Editing a nanobody against an AP2/ERF domain-containing protein

Our target is an AP2/ERF domain-containing protein from Bacteroidota: MEKKGRPATKPPTLKEGFYLEVRSKGSSTGVKIRRDTKAEMEFAVRQYEKSKTVTYLGEVKAGRWVDGKNAGKKT

Our starting nanobody, numbered sequentially like the target, is: EVQLVESGGGLVQAGGSLRLFCAASGFTSNIYYDAWLRQAPGKRREWVALIGIFDSTKYADSVKDRFTISRDNAKNTVSLQMNSLKPEDTAIYFCARRLSGGTWLWGQGTQVTVSS

Backbone model:
Amino acid sequence: MEKKGRPATKPPTLKEGFYLEVRSKGSSTGVKIRRDTKAEMEFAVRQYEKSKTVTYLGEVKAGRWVDGKNAGKKT
Amino acid sequence: EVQLVESGGGLVQAGGSLRLFCAASGFTSNIYYDAWLRQAPGKRREWVALIGIFDSTKYADSVKDRFTISRDNAKNTVSLQMNSLKPEDTAIYFCARRLSGGTWLWGQGTQVTVSS
Repeated sequence: MEKKGRPATKPPTLKEGFYLEVRSKGSSTGVKIRRDTKAEMEFAVRQYEKSKTVTYLGEVKAGRWVDGKNAGKKT
Repeated sequence: EVQLVESGGGLVQAGGSLRLFCAASGFTSNIYYDAWLRQAPGKRREWVALIGIFDSTKYADSVKDRFTISRDNAKNTVSLQMNSLKPEDTAIYFCARRLSGGTWLWGQGTQVTVSS
């Protein structure tokens, strides 16, 4: 019988901001790109979409996704 | 395969209203810039309204405060509410979506005719 509760190895809460997933063509996984503002995220979308598949993951506030693909989920 | 199909056009009296719809299908992204354009007889195609990835909107001066662009991602539709229509609004209206890579796709259009 081990300790109460879950292990402390849970991934850290994401920093507040706007998140984009960027994937190479044919890849099933990508990397998360974070920006501070909507304007910076729009710029990032325009740059990455030239050669990559991009998915807007959402804005993170107070440990939750408030819009985007992950809307309503906890981080 | 990606597709945009416009509907809702027709004949309406000056001062009246119409709502255009754009059905989007086959798109796999959740990031879109969407727009409405129009082309009157003998004229170049012109931008009417634009909605950005964060739902910010822009309008041509000639339609500002009369037309409203909106988007419903759950229904995969983009709409254009057109109020206080004028004969000079007569045109074929096209919805357009910016593809990954920066090019635009648009449909075959829907005719709007405003009688005086």

All structures and effects on binding are computed estimates, and none has been tested experimentally.

1. We begin with Y33R, in the binder's CDR1, which is predicted to improve binding. The tyrosine only grazes target E42 and R46, whereas arginine forms a salt bridge with E49 on the same helix. The pose shifts, costing binder N30 its contacts with target Y56 and binder I31 its packing on V45, but the charge pair seems to outweigh this. This candidate becomes the parent, the design we edit next.

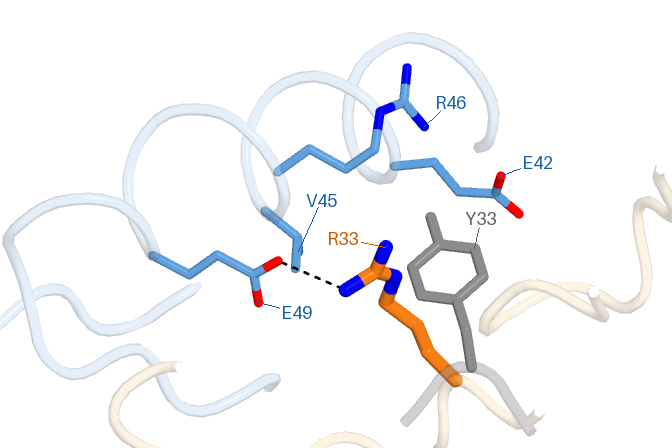
Y33R with target E42, V45, R46 and E49, showing the old side chain in gray, the new in orange and the target in blue. The close-ups each come from a single predicted structure, whose polar contacts are dashed; a bond that most other predictions lack is treated as absent in the text.

2. With G52T, in CDR2, predicted binding is improved. Glycine has no side chain to offer target E42, while threonine both packs against it and hydrogen-bonds to it, apparently replacing bonds that binder S56 and the F54 backbone give up. Binder R33 also gains packing on target R46. We carry T52 forward.

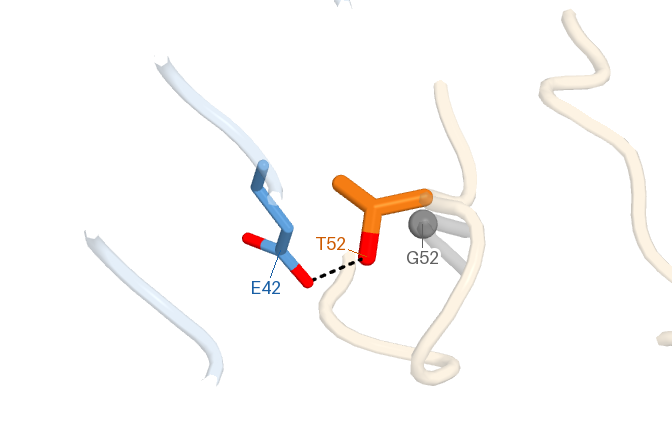
G52T with target E42.

3. F54Y, also in CDR2, is predicted to impair binding severely. The parent's phenylalanine nestles among target F18, K38, M41, E42 and Y56. Tyrosine adds only a hydroxyl, yet the model can no longer place the binder reliably. Perhaps this partly hydrophobic site cannot accommodate a polar tip. We keep F54.

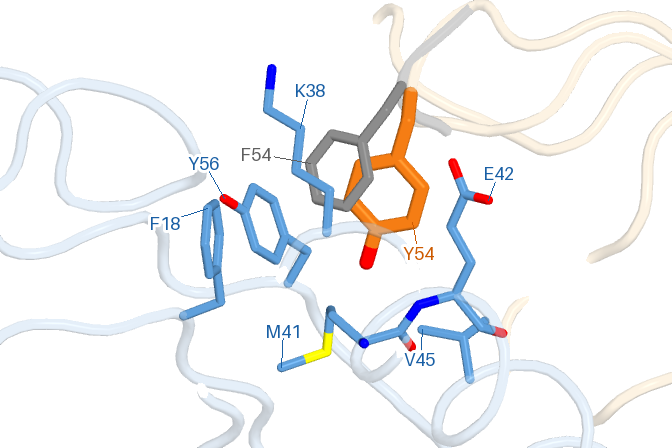
F54Y laid onto the parent's pose, with target F18, K38, M41, E42, V45 and Y56.

4. Next, D34I, I53L and S100P come together, one in each CDR, and the model finds this candidate far more likely to bind. Binder position 34 makes no lasting contact either way. At 53, isoleucine skims target M41, E42 and V45, while leucine packs on Y56. At 100, serine's packing on target T53 gives way to proline's on S51 and K52.

The pose shifts, and binder Y32 now lies along the target strand at V54 and T55, hydrogen-bonding to the Y56 backbone. Binder I31 leaves Y56, and binder R98 loses its salt bridge with E49. We cannot divide the credit from this result, and all three edits enter the new parent.

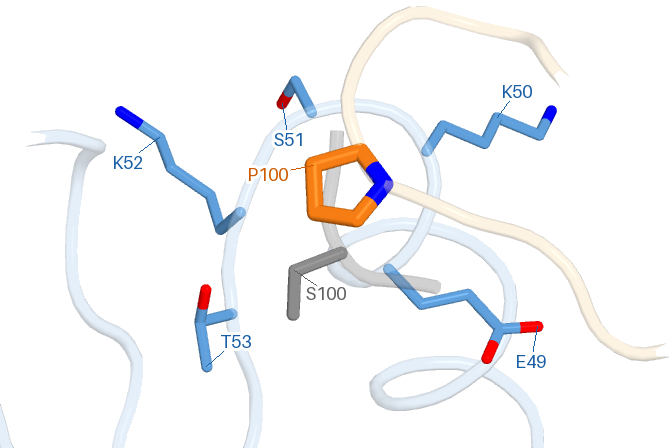
S100P with target E49, K50, S51, K52 and T53, the old binder laid onto the new pose.

5. Under F54H, predicted binding is greatly reduced. The parent's F54 fills its site between target F18 and Y56 and the helix, and its backbone again bonds to E42. Histidine holds no consistent contact, and the binder adopts a different pose. As with tyrosine, a more polar ring seems unsuited here, so the parent stands.

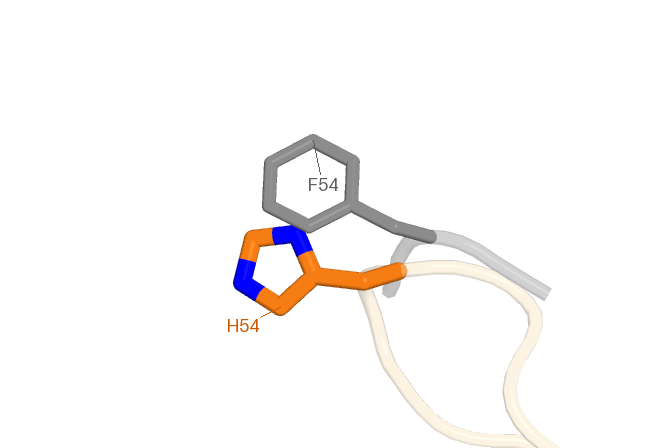
F54H, the old binder laid onto the new pose, with no target residue near enough to draw.

6. G101L, in CDR3, is predicted to impair binding. Both residues make the same backbone-to-backbone hydrogen bond with target K50, so the leucine side chain adds no contact. Binder T52 loses its packing on target E42. The loop may need glycine's flexibility, though the local contacts don't settle it. Glycine stays.

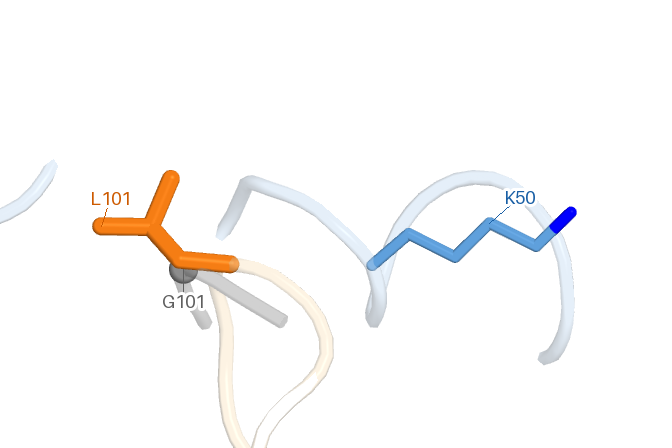
G101L with target K50.

7. T52P leaves the binder much less likely to bind, by the model. Proline lacks threonine's hydroxyl and only brushes target E42, and binder F54 stops packing on that glutamate too. The binder gains hydrogen bonds from Y32 to the target V54 backbone and from the L53 backbone to E42, and R33 packs on target E49. These apparently cannot replace threonine's hold, and we retain T52.

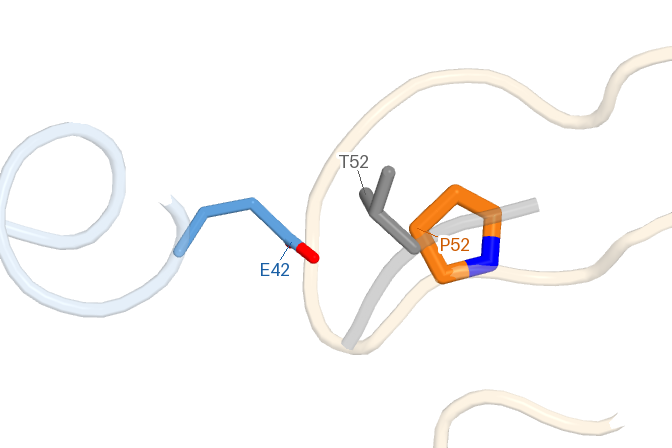
T52P with target E42.

8. Now P100S undoes one of the three joint edits, and predicted binding is reduced. Serine packs on target S51 and K52 just as proline does, so contacts don't explain the difference. Proline may help by stiffening CDR3. The comparison does show that it contributes in this parent, and it stays.

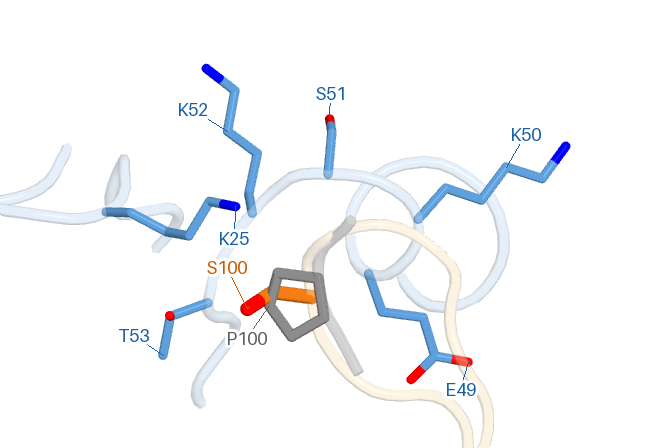
P100S with target K25, E49, K50, S51, K52 and T53.

9. The combination R33K, F54L and D55L is predicted to impair binding greatly. Arginine packs on target V45 and R46 and pairs with E49, whereas lysine finds no stable partner. L54 keeps phenylalanine's packing partners, though its backbone bond moves from target E42 to K38. Binder position 55 stays at the fringe.

In the shifted pose, binder S29 and N30 engage the target strand at T53 and V54, but Y32 loses its grip there. No single edit can be blamed from this candidate, and we keep none.

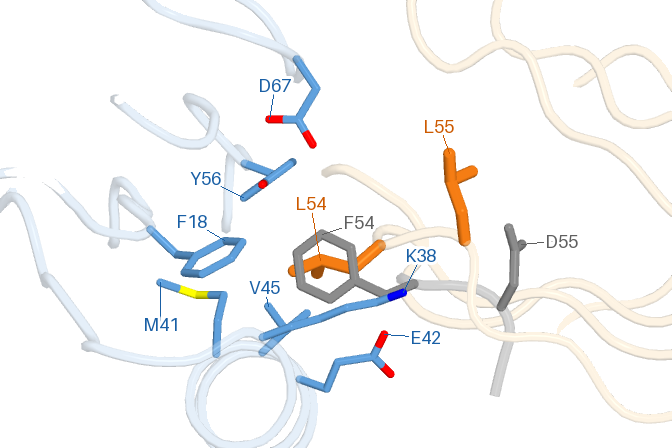
F54L and D55L with target F18, K38, M41, E42, V45, Y56 and D67.

10. With R98Q, in CDR3, predicted binding falls sharply. Although the parent's arginine no longer has its salt bridge, it packs on target E49 and K50. The shorter, neutral glutamine hardly reaches E49, and binder P100 loses contact with target K52. Arginine's length, and possibly its charge, seems to support this loop, so R98 remains.

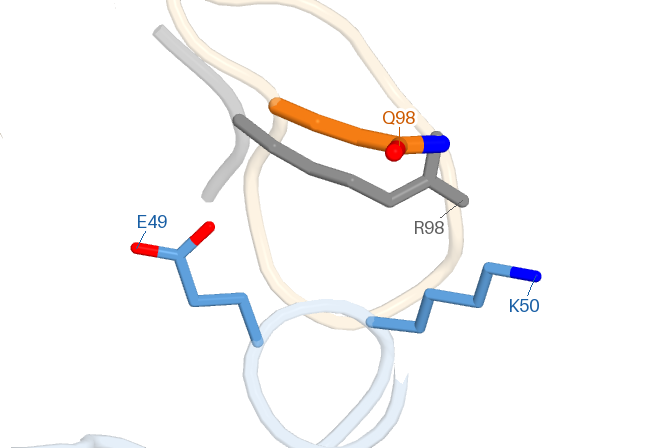
R98Q with target E49 and K50.

11. R33Y restores the starting residue, and the model judges it far less likely to bind. Tyrosine packs on target R46 but gives up the V45 contact and the E49 salt bridge. That pairing appears well worth placing arginine near the like-charged R46. The parent is unchanged.

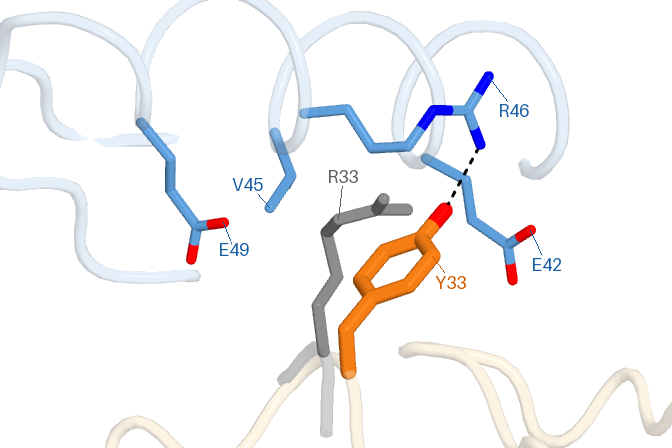
R33Y with target E42, V45, R46 and E49.

12. For R33L, F54Y and S56Q together, predicted binding is greatly reduced. The pose is different: binder L33 and Q56 have no persistent contacts, and Y54 leaves the phenylalanine site and merely grazes target K69. Losing R33 and F54 has been costly separately, so this tells us little about S56Q. We discard all three.

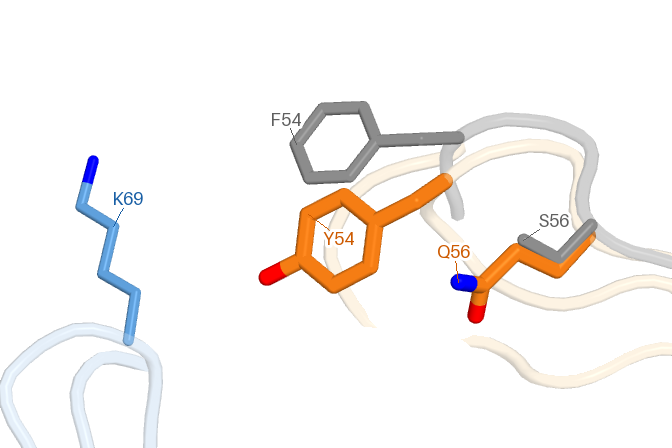
F54Y and S56Q with target K69, the old binder laid onto the new pose.

13. Y32Q, in CDR1, is predicted to impair binding. Tyrosine spans target V45 on the helix and V54, T55 and Y56 on the strand, bonding to the Y56 backbone. Glutamine only skims the strand, and binder T52 loses its packing on target E42. A broad ring probably covers this surface better than a flexible amide. We keep Y32.

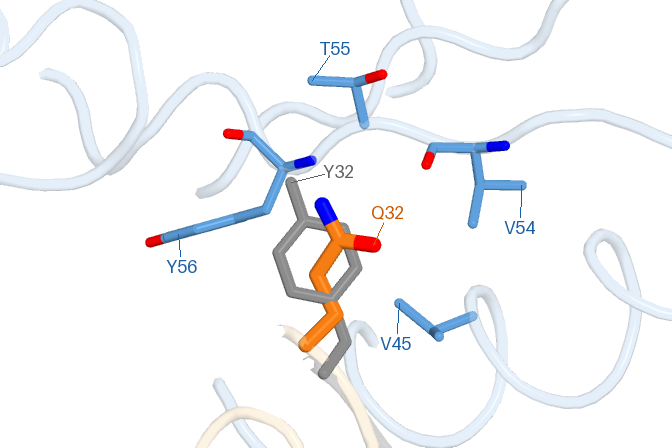
Y32Q with target V45, V54, T55 and Y56.

14. After L53F, in CDR2, the binder is much less likely to bind, by the model. Leucine packs on target Y56, but phenylalanine yields no trustworthy pose. Both are hydrophobic, so bulk or shape is the likelier problem. Leucine stays.

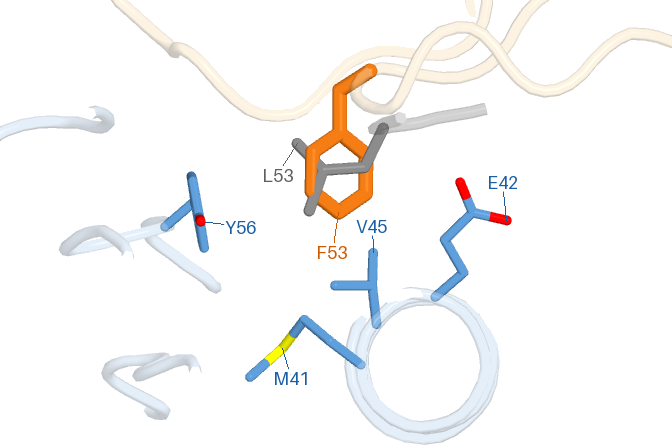
L53F with target M41, E42, V45 and Y56.

15. T52Y is predicted to impair binding severely. Tyrosine packs on target E42 and R46 but lacks threonine's hydrogen bond. Binder R33 loses its packing on R46, as though crowded out, and P100 leaves target K52. Taken with glycine and proline, this suggests the position needs a hydroxyl on a short side chain. We stay with threonine.

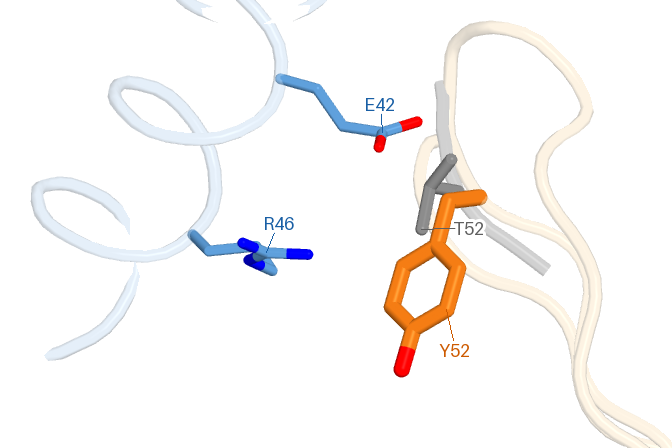
T52Y with target E42 and R46.

16. With N30D, in CDR1, predicted binding is reduced. Asparagine touches target V54 only lightly, and aspartate makes no regular contact. CDR3 also slips: P100 moves from target K52 to T53, and binder G102 takes over from G101 in bonding to the K50 backbone. The contacts don't reveal why an added negative charge should do this. N30 is retained.

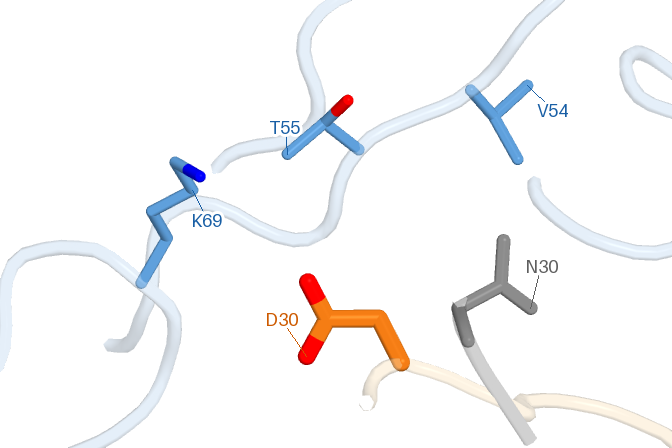
N30D with target V54, T55 and K69.

17. R33K on its own makes the candidate far less likely to bind, by the model. Lysine keeps the positive charge but scarcely meets target E49, losing the salt bridge and the packing on V45 and R46. Binder Y32 also lets go of target T55 and Y56, bonding to the V54 backbone instead. Charge alone seems insufficient without arginine's reach and broad guanidinium group. We keep R33.

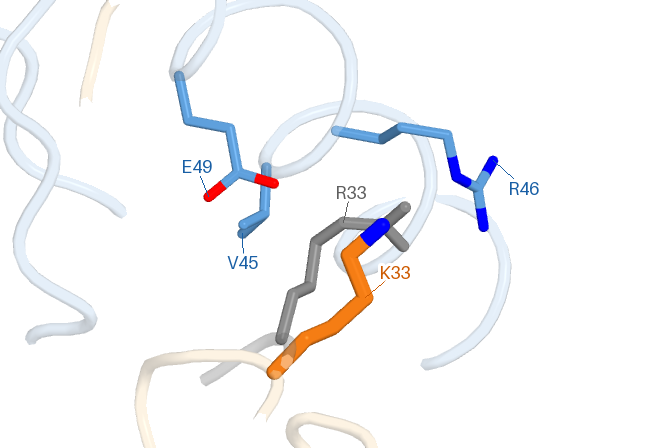
R33K with target V45, R46 and E49.

The best design is therefore candidate 4, carrying Y33R, D34I, G52T, I53L and S100P. Its interface is modeled with confidence, and its predicted binding is greatly improved over the start.

Its sequence is: EVQLVESGGGLVQAGGSLRLFCAASGFTSNIYRIAWLRQAPGKRREWVALITLFDSTKYADSVKDRFTISRDNAKNTVSLQMNSLKPEDTAIYFCARRLPGGTWLWGQGTQVTVSS

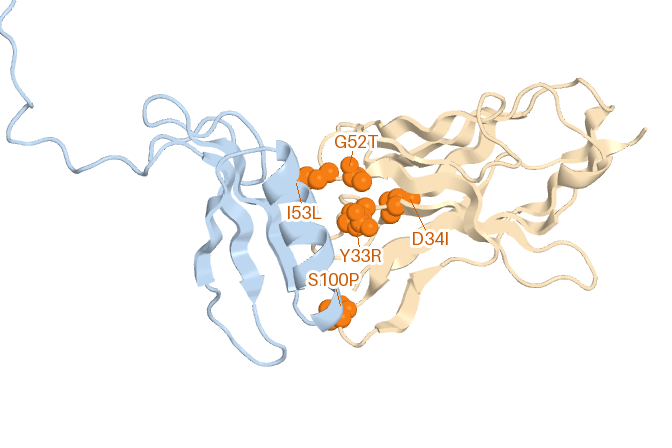
The final complex, with the target pale blue, the binder pale orange and side chains that differ from the start as orange spheres.

So what does this target want? The predictions favor a binder that holds its helix and neighboring strand together. On the helix, they favor arginine at binder position 33 to pair with target E49, and a small hydrogen-bonding threonine at 52 for E42. Toward the strand, they favor phenylalanine at binder position 54 among target F18, M41 and Y56, leucine at 53 against Y56, and tyrosine at 32 along V54 to Y56. The individual benefits of L53 and I34 over the starting residues remain unresolved. Around the helix's end, from target E49 to K52, the preferred CDR3 has a long R98, a rigid P100 and a small G101 bonding through its backbone.

The predictions argue against polar rings at binder position 54, extra bulk at 52, 53 or 101, proline at 52, glutamine at 32 or 98, and aspartate at 30. Even conservative-looking edits, arginine to lysine at 33 or phenylalanine to tyrosine at 54, are predicted to be very costly.